Engineer: What surface of the target does this nanobody cover?

Analyst: It covers a largely helical patch of ClpS, the ATP-dependent Clp protease adapter protein from Pseudomonadota, along with a neighbouring loop. All structures and binding effects here are computed, so experiments might show something different.

Engineer: The target sequence is: MATTPPDQPPVQPPDHTPSRDSDIGLATRPRRLATKPPTMYQVVLLNDDFTPMEFVVLVLQEFFNKDREAATSIMLKVHMEGRGICGVYPKDIAQTKVEHVMEAARAAGHPLQCICEPVE

The starting binder, numbered sequentially rather than by an antibody scheme, is: DVQLVESGGGLVQPGGSLRLSCAASGFTNDKYIMSWFRQAPGKEREFIGAIVWSSGITYYADSEKGRFTISRDNSKNTLYLQMNSLRPEDTAVYYCAAEPEERRSFRRRFDYWGQGTLVTVSS

A model of the two together, with the target as the first chain:
Amino acid sequence: MATTPPDQPPVQPPDHTPSRDSDIGLATRPRRLATKPPTMYQVVLLNDDFTPMEFVVLVLQEFFNKDREAATSIMLKVHMEGRGICGVYPKDIAQTKVEHVMEAARAAGHPLQCICEPVE
Amino acid sequence: DVQLVESGGGLVQPGGSLRLSCAASGFTNDKYIMSWFRQAPGKEREFIGAIVWSSGITYYADSEKGRFTISRDNSKNTLYLQMNSLRPEDTAVYYCAAEPEERRSFRRRFDYWGQGTLVTVSS
Repeated sequence: MATTPPDQPPVQPPDHTPSRDSDIGLATRPRRLATKPPTMYQVVLLNDDFTPMEFVVLVLQEFFNKDREAATSIMLKVHMEGRGICGVYPKDIAQTKVEHVMEAARAAGHPLQCICEPVE
Repeated sequence: DVQLVESGGGLVQPGGSLRLSCAASGFTNDKYIMSWFRQAPGKEREFIGAIVWSSGITYYADSEKGRFTISRDNSKNTLYLQMNSLRPEDTAVYYCAAEPEERRSFRRRFDYWGQGTLVTVSS
């Protein structure tokens, strides 16, 4: 079953983060139902002492469409600072990405932790 | 055995520049993460940035605002830290460190450290 592309920004493969930032003053168009943009969620990898660095790079490339340079930079941030943001998505997509990463890590025998949290 | 020796530290005036070197020897392959750290008197050691030796890909701590650049010269097995627009707050002992890309549960993080080189930024 094929469906037309959804109206949801951000769609795989883009990892660009639509900002939920200060658009409050711009939400005056009458066509809108005068509601705030959907809450976006960031997907975060957490450091541990056992998951191989190369596995983290592969996860970032496979599930977050990062090229090698970006994936390595994020992996280093996780390794050096304890956590790193993998991407920003609508809630359902963020949760799905967390599930996929956790499944892949456990299947490979790694304790890698992945979470998602609202962007504020 | 891997050994790391820093050099290039010294006294520099505010606004000045300095390039630190870290000569590495004893690597059995190119699969290392190399990093720069610093420790100011009375403070905890602070991460500056890292480089994946095989690829040259770098990462800098968020607190670094583009004044410092990490590079390497494979032909000399030397890691560099270029520091520009130096401030008195940059006064510290600067260390290079290395760890294998592949971690094992019984190896410590950053297995190898240099002795450090002192940078003093003062009028």

Does swapping binder Arg108 to Ala, in CDR3, improve the fit?

Analyst: Yes, predicted binding improves. The arginine has no stable contact, whereas the alanine rests against target His79 and Met80 and forms a backbone hydrogen bond with His79. Nearby, binder Ser105 and Phe106 gain hydrogen bonds to the target loop. A small side chain probably lets CDR3 settle closer. The swap is kept.

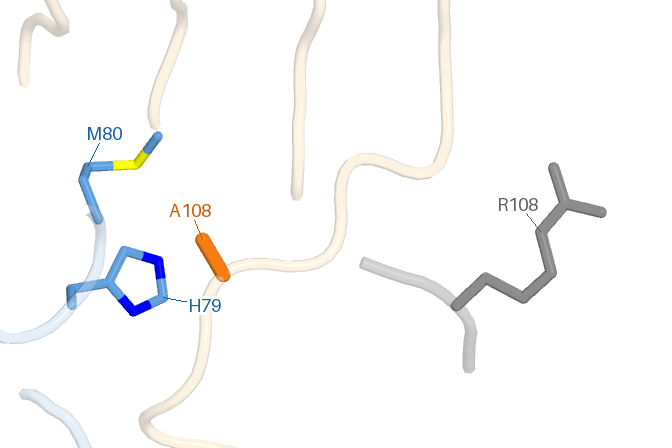
Arg108 to Ala beside target His79 and Met80, with the old side chain overlaid in gray, the new one orange and target residues blue. Throughout, dashed lines are the polar contacts of just the one model drawn; the discussion ignores those that don't recur across predictions.

Engineer: Would a candidate with Arg104 to Ser and Phe106 to Leu bind better or worse than the running best?

Analyst: Better, by prediction, and both carry forward. Arg104 only grazes the target loop, while Ser104 meets target Met53. Leu106 touches less than the phenylalanine but retains target Asn47, Thr51, Val56 and Val78. Leucine may suit this partly hydrophobic pocket, though either swap could be responsible.

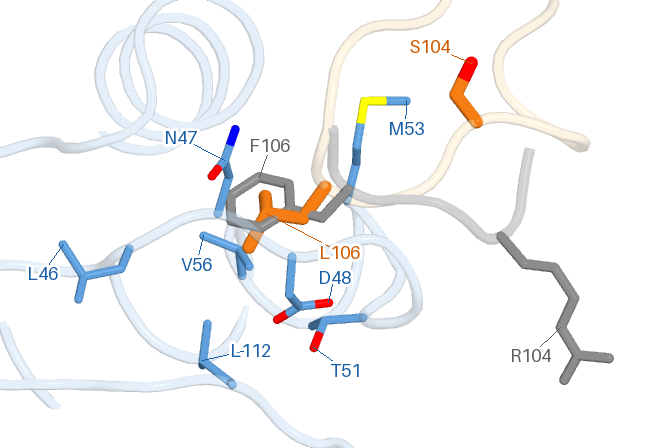
Phe106 to Leu and Arg104 to Ser, with target Asn47, Thr51, Met53 and Val56.

Engineer: Are Glu101 to Ile, Arg103 to Asp and Ser105 to Gly favourable together?

Analyst: Yes, they are predicted to be favourable. Ile101 lies against target Met53, a hydrophobic partner the glutamate hardly reaches. Binder position 103 stays unengaged. Gly105 gives up the serine's hydrogen bonds, but neighbouring Leu106 adds target Met53, Met75 and His79, perhaps because glycine lets the loop bend. The credit cannot be divided, and all three join the running best.

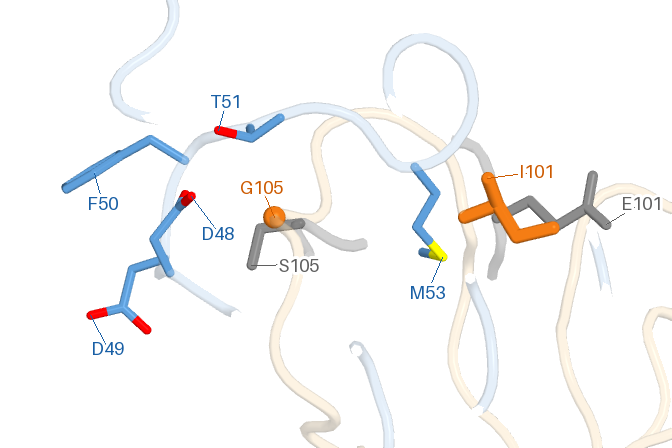
Ser105 to Gly and Glu101 to Ile, with target Asp49, Phe50 and Met53.

Engineer: With Phe110 to Met, would the binder's grip change?

Analyst: No, its modelled grip stays about the same. Both side chains cover target Met80, suggesting that this contact needs no aromatic ring. Phe110 stays.

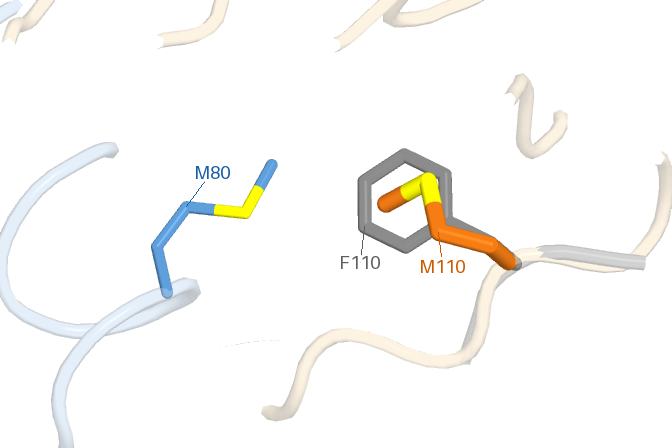
Phe110 to Met, overlaid beside target Met80.

Engineer: Does a candidate with Gly105 to Glu and Leu106 to Lys bind more poorly or more strongly?

Analyst: Far more poorly, in the prediction. Glu105 finds no lasting partner, Lys106 leaves the leucine's pocket, and binder Arg107 loses contacts with target Asp48 and Asp49. Burying a lysine is probably costly, and those aspartates may repel the glutamate. Neither swap is kept.

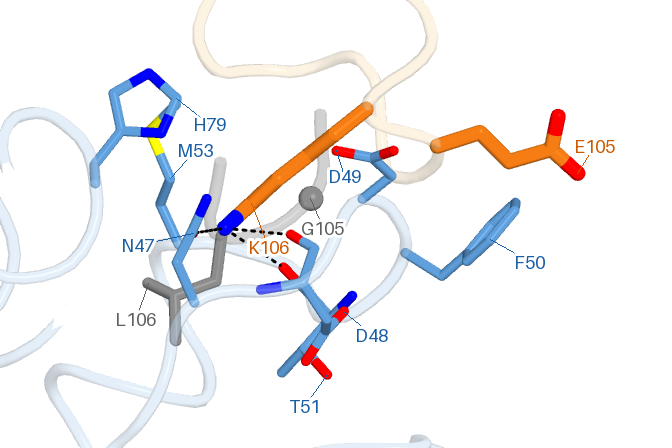
Leu106 to Lys and Gly105 to Glu, overlaid near target Asp48, Asp49 and Phe50.

Engineer: Do Tyr59 to Trp, in CDR2, and Arg107 to Leu improve complementarity?

Analyst: No, predicted binding worsens sharply, and both are dropped. Trp59 covers more of the target helix but lacks the tyrosine's hydrogen bonds to target Lys77 and Glu81. Leu107 keeps the backbone bond to target Asp48 but cannot form the arginine's salt bridge with Asp49. Either polar loss could matter.

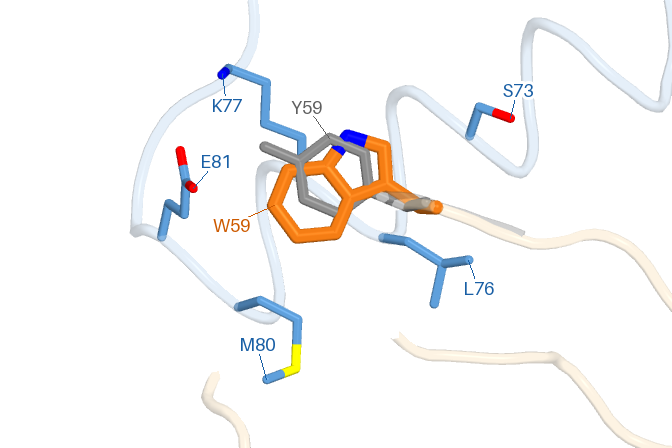
Tyr59 to Trp, with target Ser73, Leu76, Lys77, Met80 and Glu81.

Engineer: Would a candidate with Ile33 to Leu, in CDR1, hold the target more or less tightly than the running best?

Analyst: Neither; its binding is computed to be about the same. Leucine keeps target Leu76 and lets go of Met53, which binder Ile101 and Leu106 also cover. The running best retains Ile33.

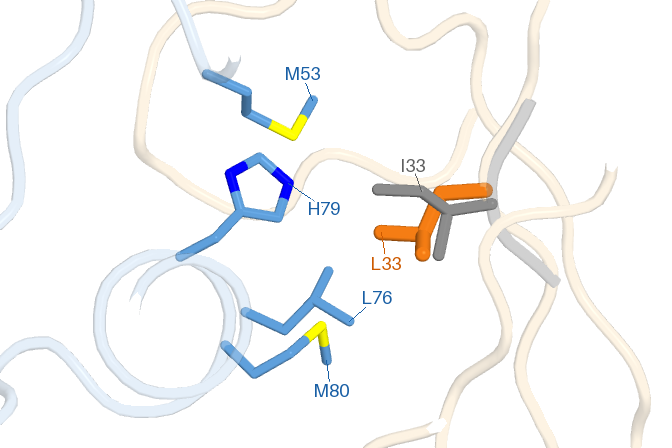
Ile33 to Leu, with target Met53 and Leu76.

Engineer: Is combining Ile57 to Val, Glu99 to Val and Leu106 to Gln favourable?

Analyst: No, it is predicted to be highly unfavourable and is discarded. In the running best, Ile57 of CDR2 lies on the target helix, Glu99 of CDR3 hydrogen-bonds to target His79, and Leu106 fills the pocket. This candidate cannot be placed reliably, so there are no new contacts to explain the result. A polar glutamine in the pocket is one possible cause.

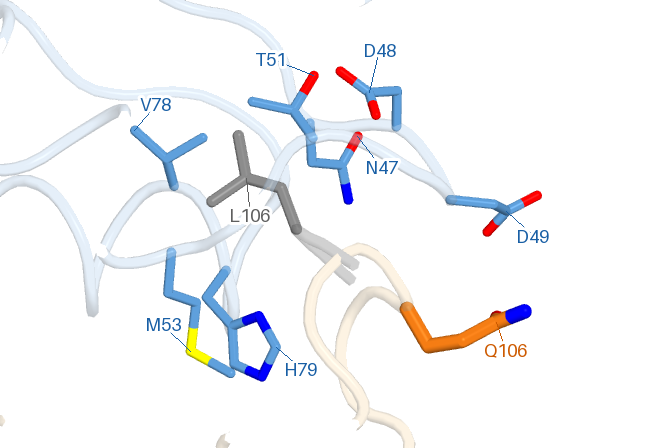
Leu106 to Gln, laid onto the earlier pose near target Asn47, Thr51, Met53 and Val78.

Engineer: Would Glu99 to Met with Arg107 to Asn loosen or tighten the grip?

Analyst: The expected grip loosens greatly, so neither stays. Met99 touches target Met53 and His79 but loses the hydrogen bond to His79. Asn107 hydrogen-bonds to target Asn47 and Asp49, yet these neutral bonds may not replace the salt bridge. The two effects cannot be separated.

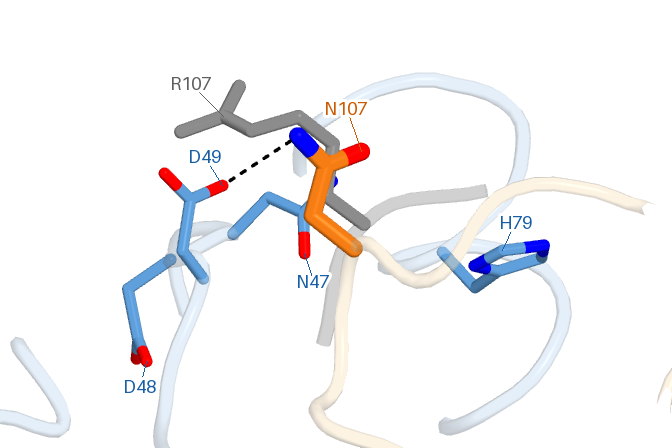
Arg107 to Asn, with target Asn47, Asp48, Asp49 and His79.

Engineer: Is binding any different with Lys31 to Asn and Phe110 to Met?

Analyst: No, predicted binding is comparable. Position 31, in CDR1, has no settled contact with either side chain, and Met110 again takes over the contact with target Met80. The running best is unchanged.

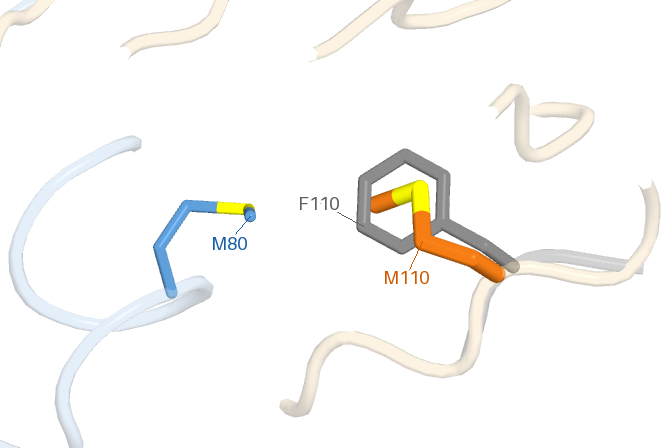
Phe110 to Met, with target Met80.

Engineer: Do Asn29 to Phe, Ile57 to Val and Gly105 to Arg improve the fit?

Analyst: No, modelled binding worsens, and none is kept. Binder position 29, in CDR1, remains unengaged, and Val57 trades target Arg68 for Ser73. Arg105 reaches target Asp49, Phe50 and Pro52, but binder Ile101 and Leu106 both lose target Met53, and Leu106 also loses Met75. Bulk in place of glycine may shift CDR3, although that swap is not isolated.

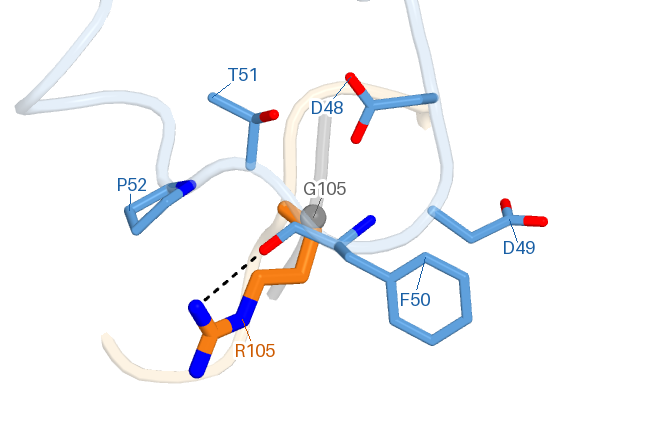
Gly105 to Arg, with target Asp49, Phe50 and Pro52.

Engineer: Would a candidate with Ile57 to Leu, Ile101 to Thr and Arg107 to Asn bind better or worse?

Analyst: Much worse, by prediction, so it is set aside. Leu57 loses target Arg68, Thr101 offers target Met53 a more polar surface, and Asn107 forfeits the salt bridge with target Asp49. Each candidate lacking Arg107 fares badly, which points to its charge, though each carries other swaps too.

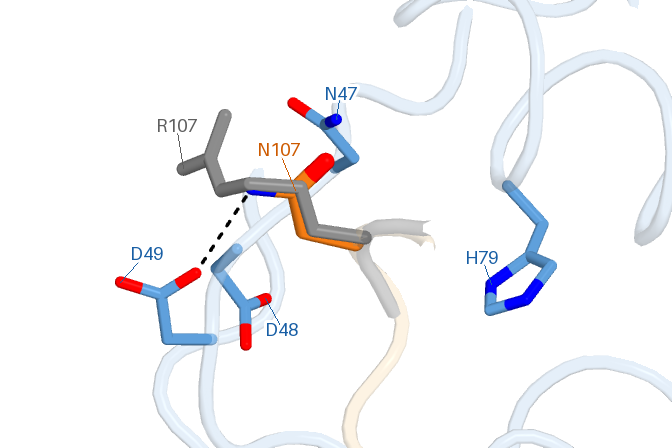
Arg107 to Asn beside target Asn47, Asp48 and Asp49.

Engineer: Is Ile57 to Val favourable by itself?

Analyst: It is predicted to be neutral. Valine keeps target Glu69 and Thr72 and exchanges Arg68 for Ser73. The earlier setbacks that include this swap therefore probably stem from its companions. Ile57 stays.

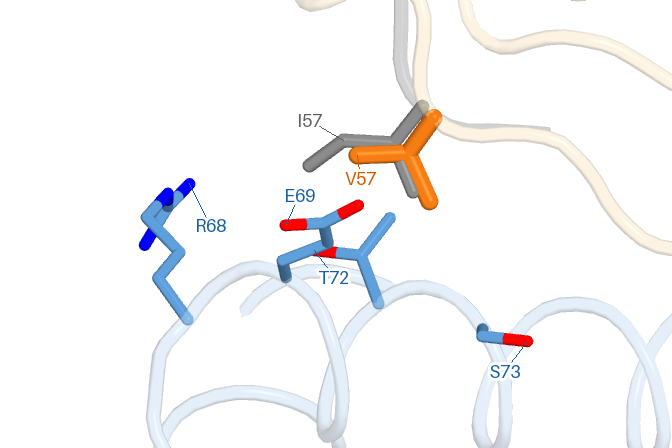
Ile57 to Val, with target Arg68, Glu69, Thr72 and Ser73.

Engineer: With Ile33 to Ser and Ile57 to Asn, would the grip change?

Analyst: Yes, the computed grip loosens greatly. Ser33 loses target Met53 and Leu76 and merely brushes Met80, while Asn57 has no lasting hold on the helix. Polar side chains seem unable to replace the hydrophobic packing at one or both sites. Both isoleucines remain.

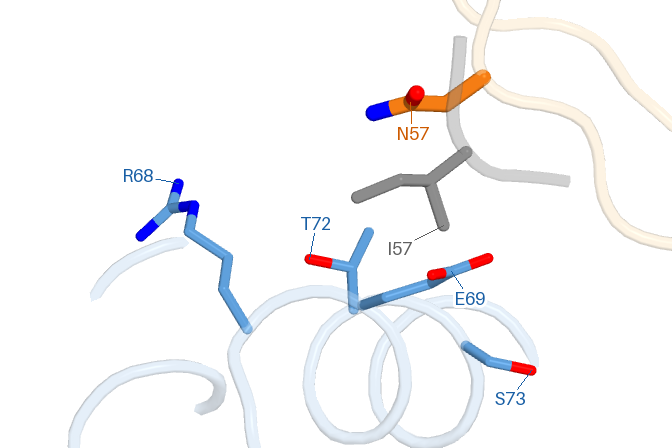
Ile57 to Asn, with target Arg68, Glu69, Thr72 and Ser73.

Engineer: Does the Tyr59 to Val candidate bind more poorly or more strongly than the running best?

Analyst: Neither; predicted binding is comparable, and Tyr59 stays. Valine still touches target Leu76 and Lys77 but loses the hydrogen bonds to Lys77 and Glu81, while the backbone of binder Tyr60 gains one to Lys77. The bonds from Tyr59 thus look dispensable, so the tryptophan candidate more likely suffers from added bulk or from losing Arg107.

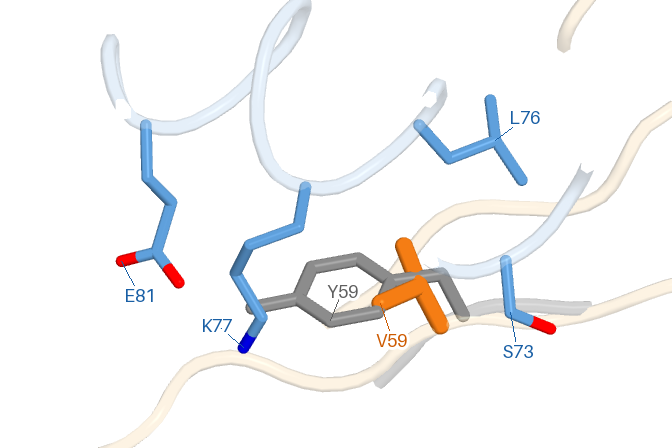
Tyr59 to Val, with target Leu76, Lys77 and Glu81.

Engineer: Which design is best overall?

Analyst: The one combining Glu101 to Ile, Arg103 to Asp, Arg104 to Ser, Ser105 to Gly, Phe106 to Leu and Arg108 to Ala, all in CDR3. It is predicted to bind far better than the start, with a confidently modelled interface.

Its sequence is: DVQLVESGGGLVQPGGSLRLSCAASGFTNDKYIMSWFRQAPGKEREFIGAIVWSSGITYYADSEKGRFTISRDNSKNTLYLQMNSLRPEDTAVYYCAAEPIEDSGLRARFDYWGQGTLVTVSS

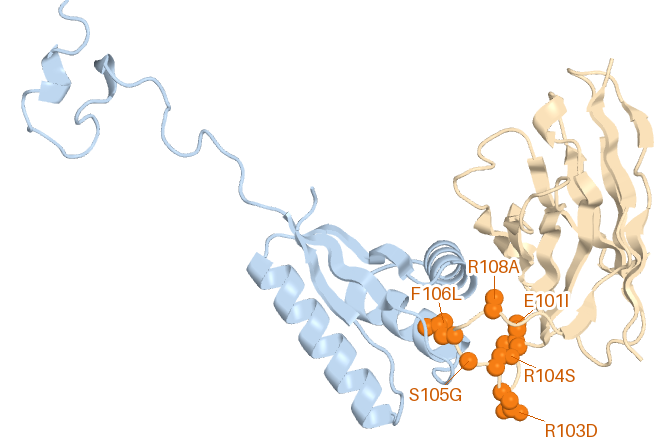
The final complex, with the target pale blue, the binder pale orange and changed side chains as orange spheres.

Engineer: What does this target want from a binder?

Analyst: The predictions favour a CDR3 that lies close enough to bond backbone to backbone with target Asp48, Thr51 and His79. They favour leucine at binder position 106 for the pocket lined by target Met53, Val56, Met75 and Val78, arginine at binder position 107 facing target Asp49, and small residues at binder positions 105 and 108. Of these, only Ala108 is supported by a lone swap.

Around that core, the favoured design sets hydrophobic binder residues 33, 57, 101 and 110 against the target's helices, with binder Glu99 bonded to target His79. Leu33, Val57, Val59 and Met110 each appear tolerated in the binder. The predictions argue against charged or polar residues at 106, large ones at 105, removing Arg107, and making both 33 and 57 polar, though these warnings all come from combined swaps.